Side-chain recognition between a minibinder and a DUF3168 protein

The starting design is a 76-residue minibinder that lays two helices and the loop between them against a DUF3168 domain-containing protein from Bacillaceae. All structures here are computed, and every effect on binding is a prediction drawn from them, not a measurement.

Target sequence: MSLSVKTVYDLLMNDQELGNLMNKDMIFSINVPEDFQKVENAPIICITQISDFQSRFVSNKAFSSEISVQITVWAADLAKIDQFKTRLDTLMGENNWSQYTGMLDRDPTIDLFMLARRYRTTEILNDLSLLKHE

Starting design: GPEREARLRELWRDFSITSNLYRRVARAIAAAEAGEADDDDDDPWSSRNYSLDDLRIVLDEAQENLSQLVRAIREQ

Structure prediction before any mutation:
């Protein structure tokens, strides 16, 4: 599990409003195990990394890099999807993860809607050289 | 470089998928509003399978996602 995925996983596990919307045992990192890919387990969340950490060389004029994650939600109805969209964007935004793309579609194999939200945050690399000694 | 090129390919693929979804849902809405049944059984987004309110939710989300994808592509 990458550090960014673990950080986001911990944010979701600590959020009580998500606990009111879903069984938190259905929050996964990297992939959803096949045994859990069932309509009766919805809502289901999976957290994935979209890209490796960008090197400062790609965006280096600010001595920073961007880290991106995707949170995917499977749910049975669009009202539930909207509740998750709203809560996730709020929770992530409060923790300096900015939503920048998304997708809503039907899952191709499971009779569930699939909401993908992508978030990014900026690491300031000139300060990271001071923090590497932790 | 290769990393930027891969990100652009992924974003353009997502744009293509979302554009196709938008067009299909918009067609289903238009057919439903005209009182016509959408006869494409292969299209999961047909007005036969979903209410007008649901189709409009999906259309609005697709529109927002398209705008975000254009911005993300420009930022590469």
């Amino acid at each position: 599990m990458s550090l960014s995925v673990k950080t986001v996983y911990d944010l979701l596990m600590n959020d009580q409003e998500l606990g009111n919307l879903m069984n938190k045992d259905m929050i996964f990192s990297i992939n959803v195990p096949e045994d859990f890919q069932k309509v009766e387990n919805a809502p289901i969340i999976c957290i994935t990394q979209i890209s490796d950490f960008q090197s400062r060389f790609v965006s280096n004029k600010a001595f920073s890099s961007e880290i991106s994650v995707q949170i995917t939600v499977w749910a049975a109805d669009l009202a539930k999807i909207d509740q998750f969209k709203t809560r996730l964007d709020t929770l992530m935004g409060e923790n300096n993860w900015s939503q920048y793309t998304g997708m809503l579609d039907r899952d191709p194999t499971i009779d569930l809607f699939m909401l993908a939200r992508r978030y990014r945050t900026t690491e300031i690399l000139n300060d990271l050289s001071l923090l590497k000694h932790e | 470089g290769p990393e930027r090129e891969a990100r652009l390919r992924e974003l353009w693929r997502d744009f293509s998928i979302t554009s196709n979804l938008y067009r299909r849902v918009a067609r289903a809405i238009a057919a439903a509003e005209a009182g016509e049944a959408d006869d494409d059984d292969d299209d999961p987004w047909s007005s036969r399978n979903y209410s007008l309110d649901d189709l409009r939710i999906v259309l609005d989300e697709a529109q927002e996602n398209l705008s975000q994808l254009v911005r993300a592509i420009r930022e590469q």

The binder's first helix rests on target Met103 and forms salt bridges to Arg118. Its loop covers target Asp105, Arg106 and Phe113. Its second helix runs past target Leu78, Lys85 and Leu104 to the strand spanning Gln99 to Gly102. All replacements are in the binder, and each design is made from and compared with the reference, the best design so far.

1. E61I replaces a second-helix glutamate that lies against target Lys85 and Leu104 and forms salt bridges with Lys85 and Arg117. Predicted affinity increases greatly, and this design becomes the reference. Ile61 gives up the salt bridges but keeps the packing, while binder Tyr50, Ile57 and Val58 gain contacts with target Leu78, Asp82 and Leu104, respectively. A hydrocarbon side chain probably suits Leu104 and the aliphatic stem of Lys85 better than a partly buried charge does.

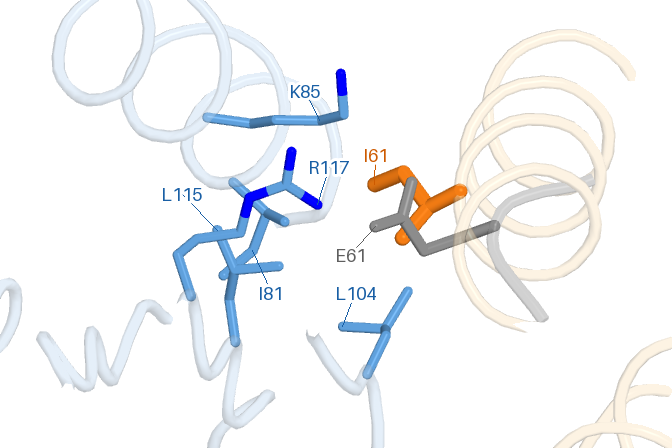
E61I near target Ile81, Lys85, Leu104 and Arg117, with the old side chain gray, the new one orange and target residues blue. Each close-up shows one of several predicted models, with close polar atoms joined by dashes; some don't hold up in repeat predictions, and the text doesn't count them.

2. A28P, W45V and I61Q change an alanine without steady target contact, a loop tryptophan resting on target Arg106 and Phe113, and the new isoleucine. The design ranks far lower. No reliable binding mode emerges. Proline may disrupt the first helix, and the other replacements reduce nonpolar surface, but their effects cannot be separated.

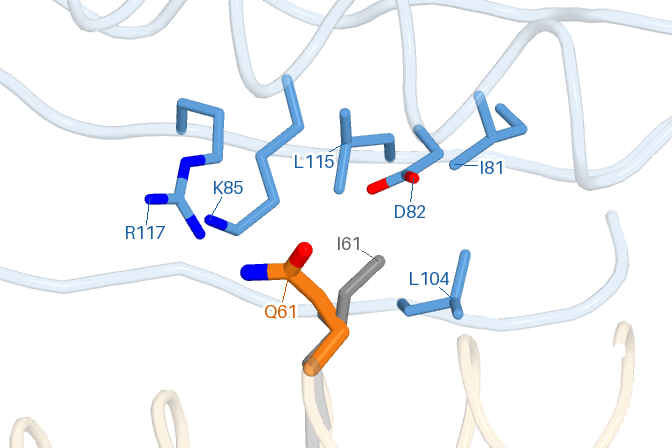
I61Q overlaid on the reference pose, near target Lys85, Leu104 and Leu115.

3. Y22Q replaces a first-helix tyrosine that has no lasting contact with the target. Predicted affinity is essentially unchanged, and the reference stays. Gln22 is also out of contact, which likely explains the indifference.

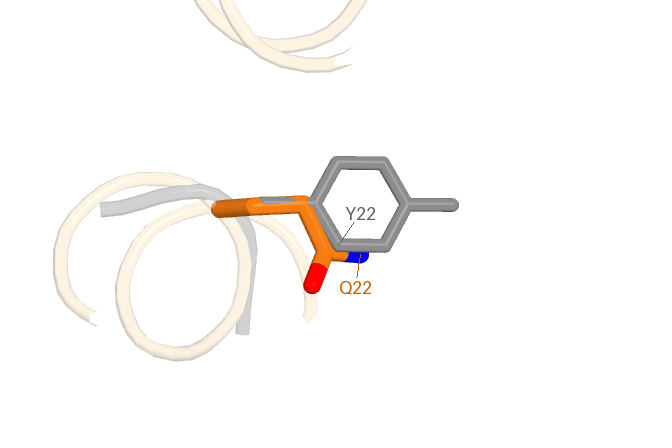
Y22Q, with no target residue close enough to be drawn.

4. Q68D alters a second-helix glutamine that hydrogen-bonds to target Gln99 and touches Tyr100 and Thr101. The design ranks about level with the reference and is not adopted. Asp68 loses Thr101 but keeps the other contacts, and binder Asn65 and Glu75 gain polar links to target Arg117 and Arg120. A shorter hydrogen-bonding group seems adequate here.

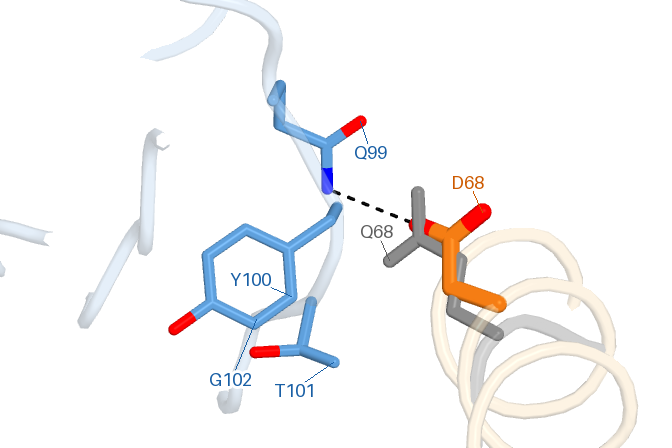
Q68D beside target Gln99, Tyr100 and Thr101.

5. R7Q, D14Y and I57K replace an arginine grazing target Asp52, an aspartate against target Met103 and an isoleucine against target Asp82. The result is a much poorer predicted binder. Tyr14 adds a hydrogen bond to target Gln70 and contacts with Ala116 and Arg118, but Lys57 hardly reaches Asp82, and Gln7 stays peripheral. Lost packing at position 57 may outweigh the gains, though no replacement is isolated.

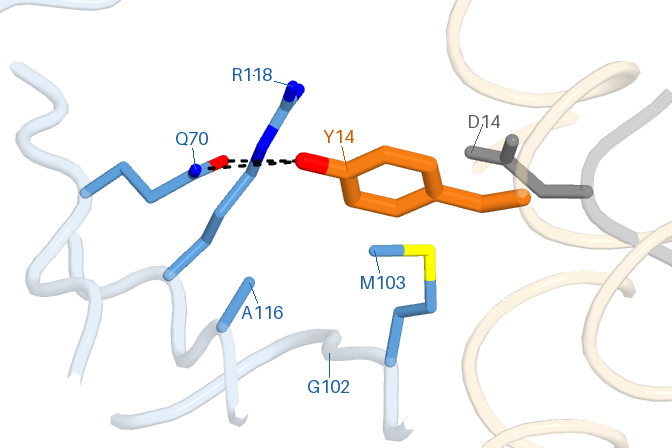
D14Y among target Gln70, Met103, Ala116 and Arg118.

6. V58A shortens a second-helix valine that meets target Leu78 and Leu104. Predicted affinity holds about steady, so the reference is kept. Ala58 only brushes the leucines, and binder Tyr50 leaves Leu78, but binder Leu21 and Trp45 now reach Leu104. These neighbors apparently make up for the lost packing.

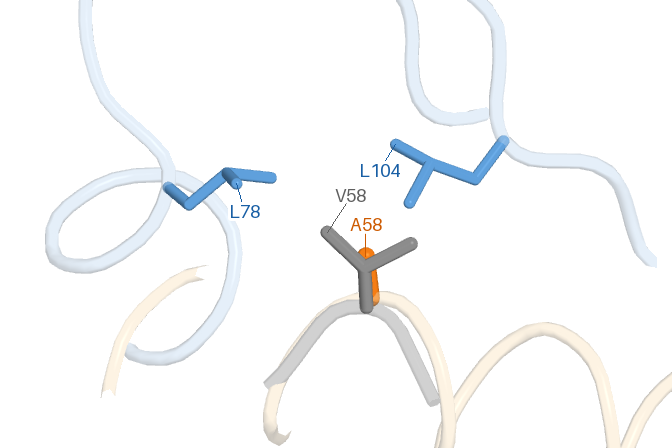
V58A facing target Leu78 and Leu104.

7. T18K, W45R and Y50W change a threonine skimming target Met103 and both loop aromatics. Of these, Trp45 covers target Arg106 and Phe113, while Tyr50 touches Leu78 and Phe113 and hydrogen-bonds to Arg106. Predicted affinity decreases sharply. The model cannot place this binder with confidence. Repulsion between binder Arg45 and target Arg106 is one possible cause, and crowding by Trp50 another.

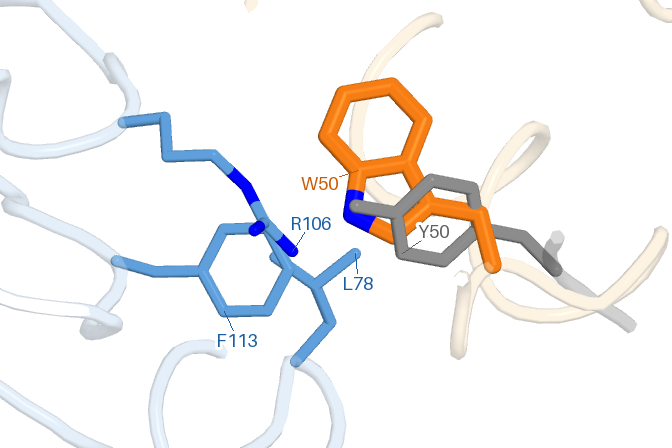
Y50W near target Leu78, Arg106 and Phe113.

8. I57L, V58P and Q68N act on the second helix, at residues that meet target Asp82, the Leu78 and Leu104 pair, and the Gln99 strand, respectively. This design ranks far below the reference. Leu57 reaches more of the target, including Leu78 and Ile81, but Pro58 loses Leu78 and Asn68 loses the hydrogen bond to Gln99. Proline, which lacks a backbone NH, may also distort the helix.

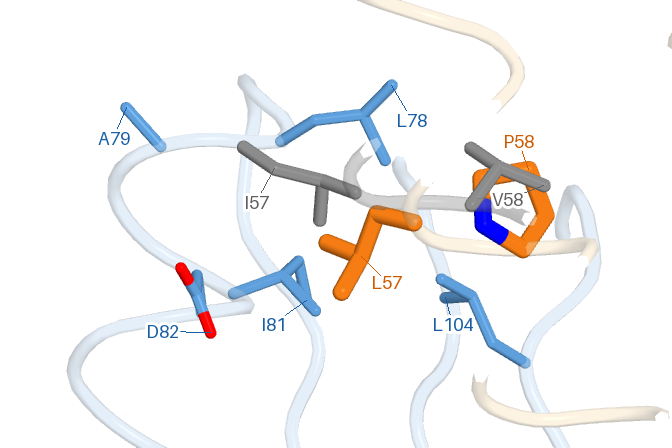
I57L and V58P near target Leu78, Ile81, Asp82 and Leu104.

9. I17S, V58A and E64H replace an isoleucine against target Met103, the valine between the target leucines, and a glutamate that forms salt bridges with target Lys85 and Arg117 while lying near Asp89. A far poorer predicted binder results. Its placement is uncertain. Since V58A alone is tolerated, suspicion falls on the loss of nonpolar bulk at 17 or of charge at 64.

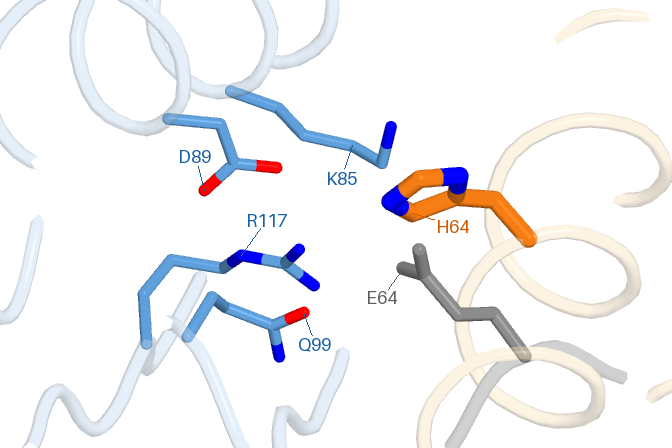
E64H near target Lys85, Asp89 and Arg117.

10. D54L, N65Y and Q68L remove polar residues from the second helix: Asp54 touches target Leu78, Asn65 hydrogen-bonds to the backbone of target Gly102, and Gln68 bonds to target Gln99. Predicted affinity decreases steeply. No dependable complex is modeled. Leucine cannot supply a side-chain hydrogen bond, and tyrosine may be too large to sit so close to the strand.

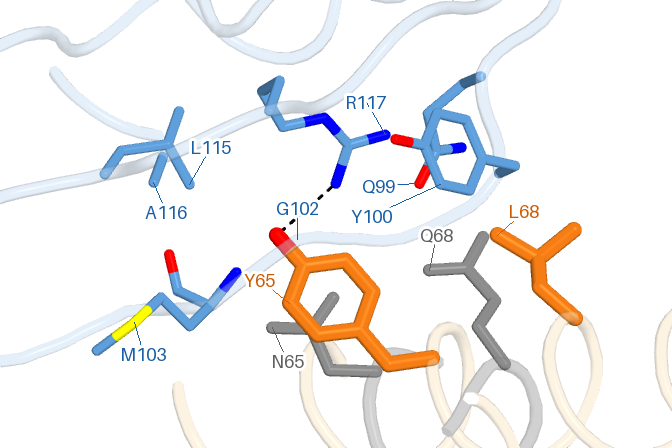
N65Y and Q68L beside target Gln99, Tyr100 and Gly102.

11. T18V, V58L and Q68V change residues that respectively skim target Met103, contact target Leu78 and Leu104, and bond to target Gln99. The design ranks much lower. Its binding mode is unresolved. Crowding at 58 and loss of the polar group at 68 are both plausible causes.

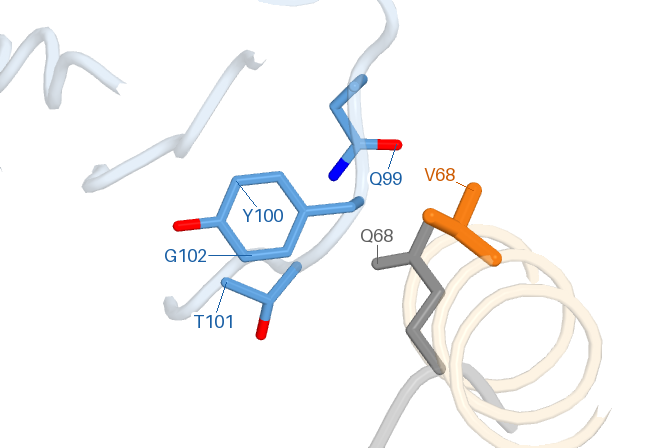
Q68V beside target Gln99, Tyr100 and Thr101.

12. S16R, V58A and I61A replace a serine without steady target contact and the valine and isoleucine that share target Leu104. Predicted affinity decreases by a wide margin. The binder finds no well-defined position. Trimming both side chains probably leaves the leucine poorly covered, although Arg16 may contribute.

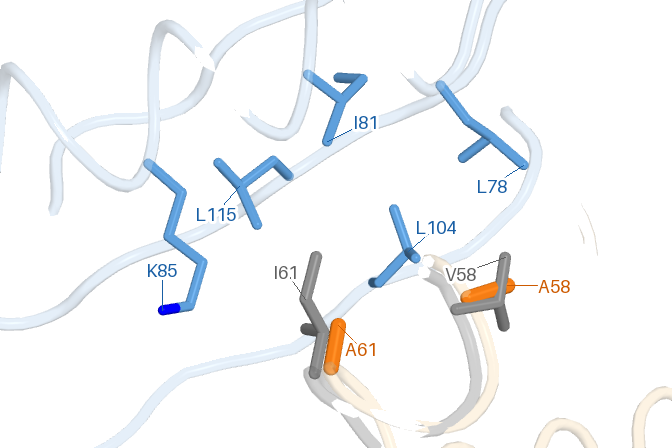
I61A and V58A facing target Leu78, Lys85 and Leu104.

13. E10R, V58I and E64R alter a glutamate now free of steady target contact, the valine at the target leucines, and the glutamate paired with target Lys85 and Arg117. This is a much poorer predicted binder. The modeled orientation is unreliable. Arg64 would bring positive charge to an already basic pair, a likely penalty, and Ile58 may add crowding.

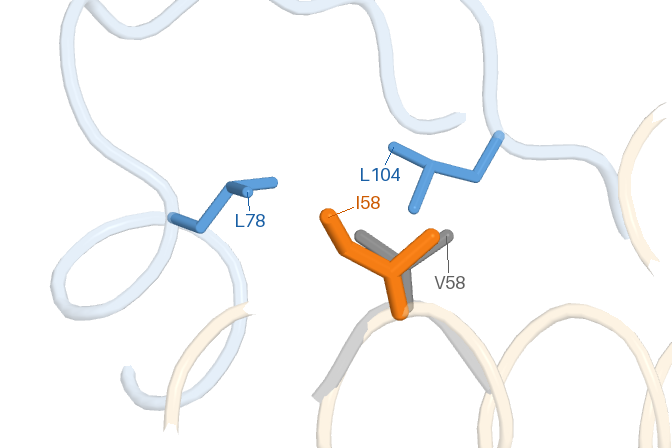
V58I overlaid on the reference pose, near target Leu78 and Leu104.

14. W45L, I61Q and Q68D change the tryptophan on target Arg106 and Phe113, the isoleucine on Lys85 and Leu104, and the glutamine bonded to Gln99. The design falls far lower in rank. No trustworthy arrangement is found. Q68D is neutral alone, which points toward the lost aromatic ring, the polar residue at 61, or both.

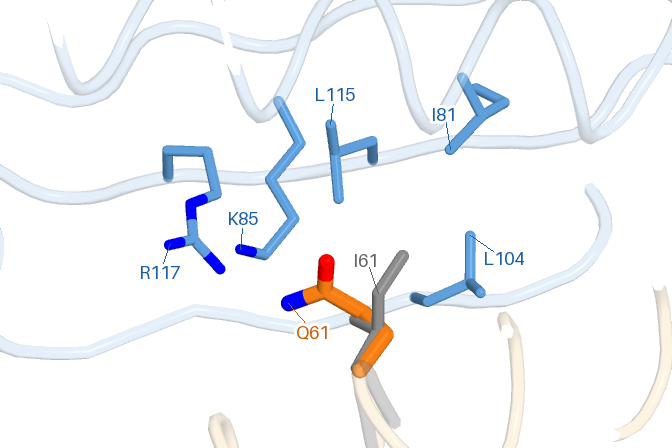
I61Q overlaid on the reference pose, near target Lys85, Leu104 and Arg117.

15. E64H, on its own, replaces the glutamate that bridges target Lys85 and Arg117. Predicted affinity decreases greatly. The model no longer settles on a complex. Histidine is mostly uncharged at neutral pH, so the salt bridges evidently matter more than any repulsion from target Asp89. This replacement could by itself account for design 9.

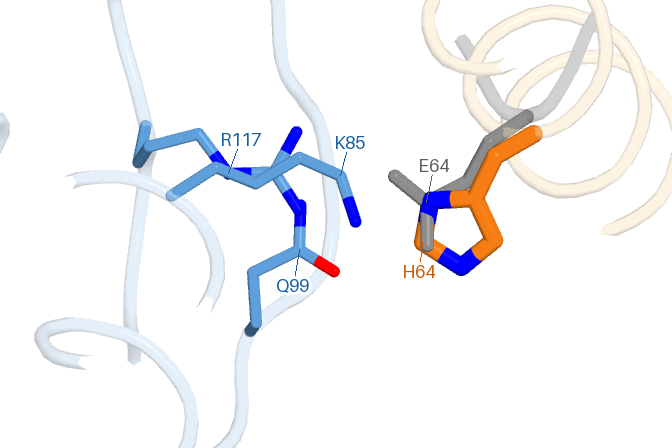
E64H near target Lys85, Gln99 and Arg117.

16. R4Y, I61Q and S67G replace the isoleucine on target Lys85 and Leu104 and two residues with no steady target contact. The design ranks lower. Gln61 retains the same partners, while Tyr4 and Gly67 remain outside the interface. The contacts thus do not explain the decline, but a polar amide may suit Leu104 less well, and glycine may loosen the helix.

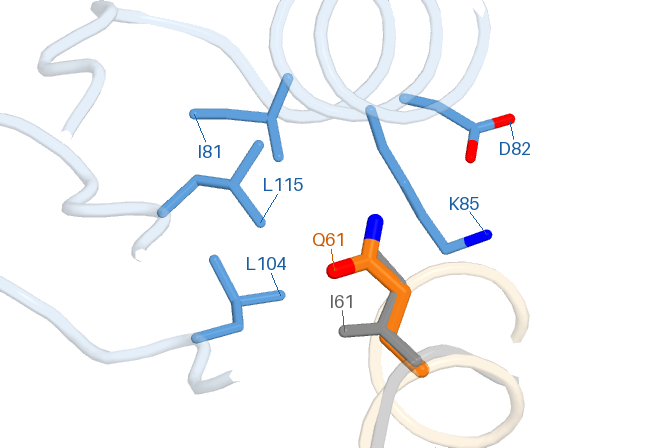
I61Q among target Ile81, Lys85, Leu104 and Leu115.

17. E10D, D54S and A72V change a noncontacting glutamate, the aspartate on target Leu78 and an alanine grazing target Thr101. Predicted affinity stays about the same, as does the choice of reference. Ser54 still meets Leu78, Val72 just brushes target Tyr100, and Asp10 makes no steady contact. These edge positions appear to accept modest changes.

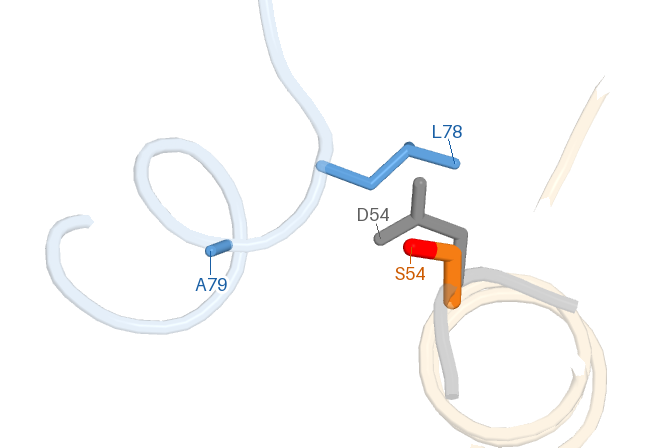
D54S beside target Leu78 and Ala79.

18. E10R, I17F and Y50L replace the noncontacting glutamate, the isoleucine on target Met103, and the tyrosine that touches target Leu78 and Phe113 and bonds to Arg106. The design is a better predicted binder and becomes the reference. Phe17 spans target Met103 and Asp105, Leu50 keeps only Leu78, and Arg10 stays out of contact. Binder Trp45 also gains target Leu104 and Asp105. Broader packing along this strand may outweigh the lost hydrogen bond, but the credit cannot be divided.

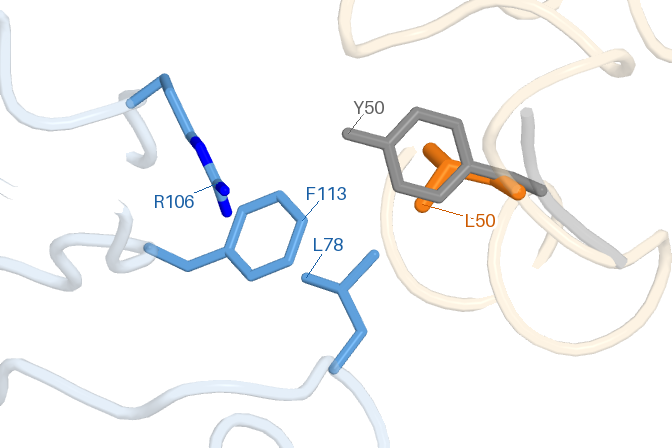
Y50L near target Leu78, Arg106 and Phe113.

19. W45F, V58A and Q63D change the tryptophan now covering target Leu104, Asp105, Arg106 and Phe113, the valine at the target leucines, and a glutamine without steady contact. Predicted affinity increases, and all three replacements are retained. Phe45 keeps its predecessor's partners except Arg106, Ala58 touches the leucines only lightly, and Asp63 has no steady partner. Smaller side chains may let the loop and helix seat more closely, though the contacts alone do not explain the gain.

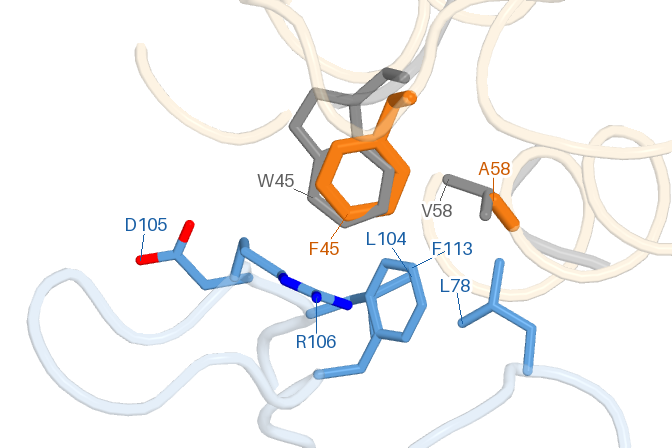
W45F and V58A near target Leu78, Leu104, Asp105 and Phe113.

Design 19 is the best overall. It carries E10R, I17F, W45F, Y50L, V58A, E61I and Q63D, has a confidently modeled interface, and is a far better predicted binder than the start.

Final design: GPEREARLRRLWRDFSFTSNLYRRVARAIAAAEAGEADDDDDDPFSSRNLSLDDLRIALDIADENLSQLVRAIREQ

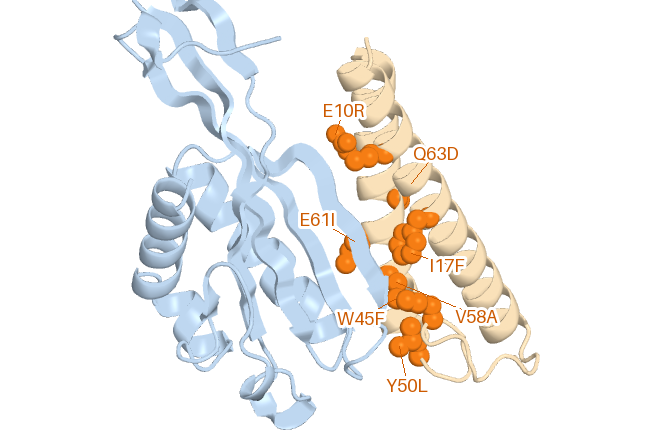
The final complex, with the target pale blue, the binder pale orange and side chains that differ from the start as orange spheres.

Against this target, the predictions favor nonpolar cover for Leu78, Met103, Leu104 and Phe113, bordered by well-matched polar groups. The clearest preferences, each shown by a single replacement, are isoleucine at binder position 61, against target Leu104 and Lys85, and glutamate at 64, paired with target Lys85 and Arg117. Evidence from combined replacements supports phenylalanine at binder positions 17 and 45, leucine at 50, isoleucine at 57, and a small residue such as alanine or valine at 58. Along the target strand from Gln99 to Gly102, the favored designs keep hydrogen-bonding side chains: asparagine at binder position 65 and glutamine or aspartate at 68.

The predictions argue against removing or reversing the negative charge at binder position 64. Less certainly, they disfavor a polar or very small residue at 61, a nonaromatic one at 45, larger residues at 58, nonpolar ones at 68, and proline within either helix.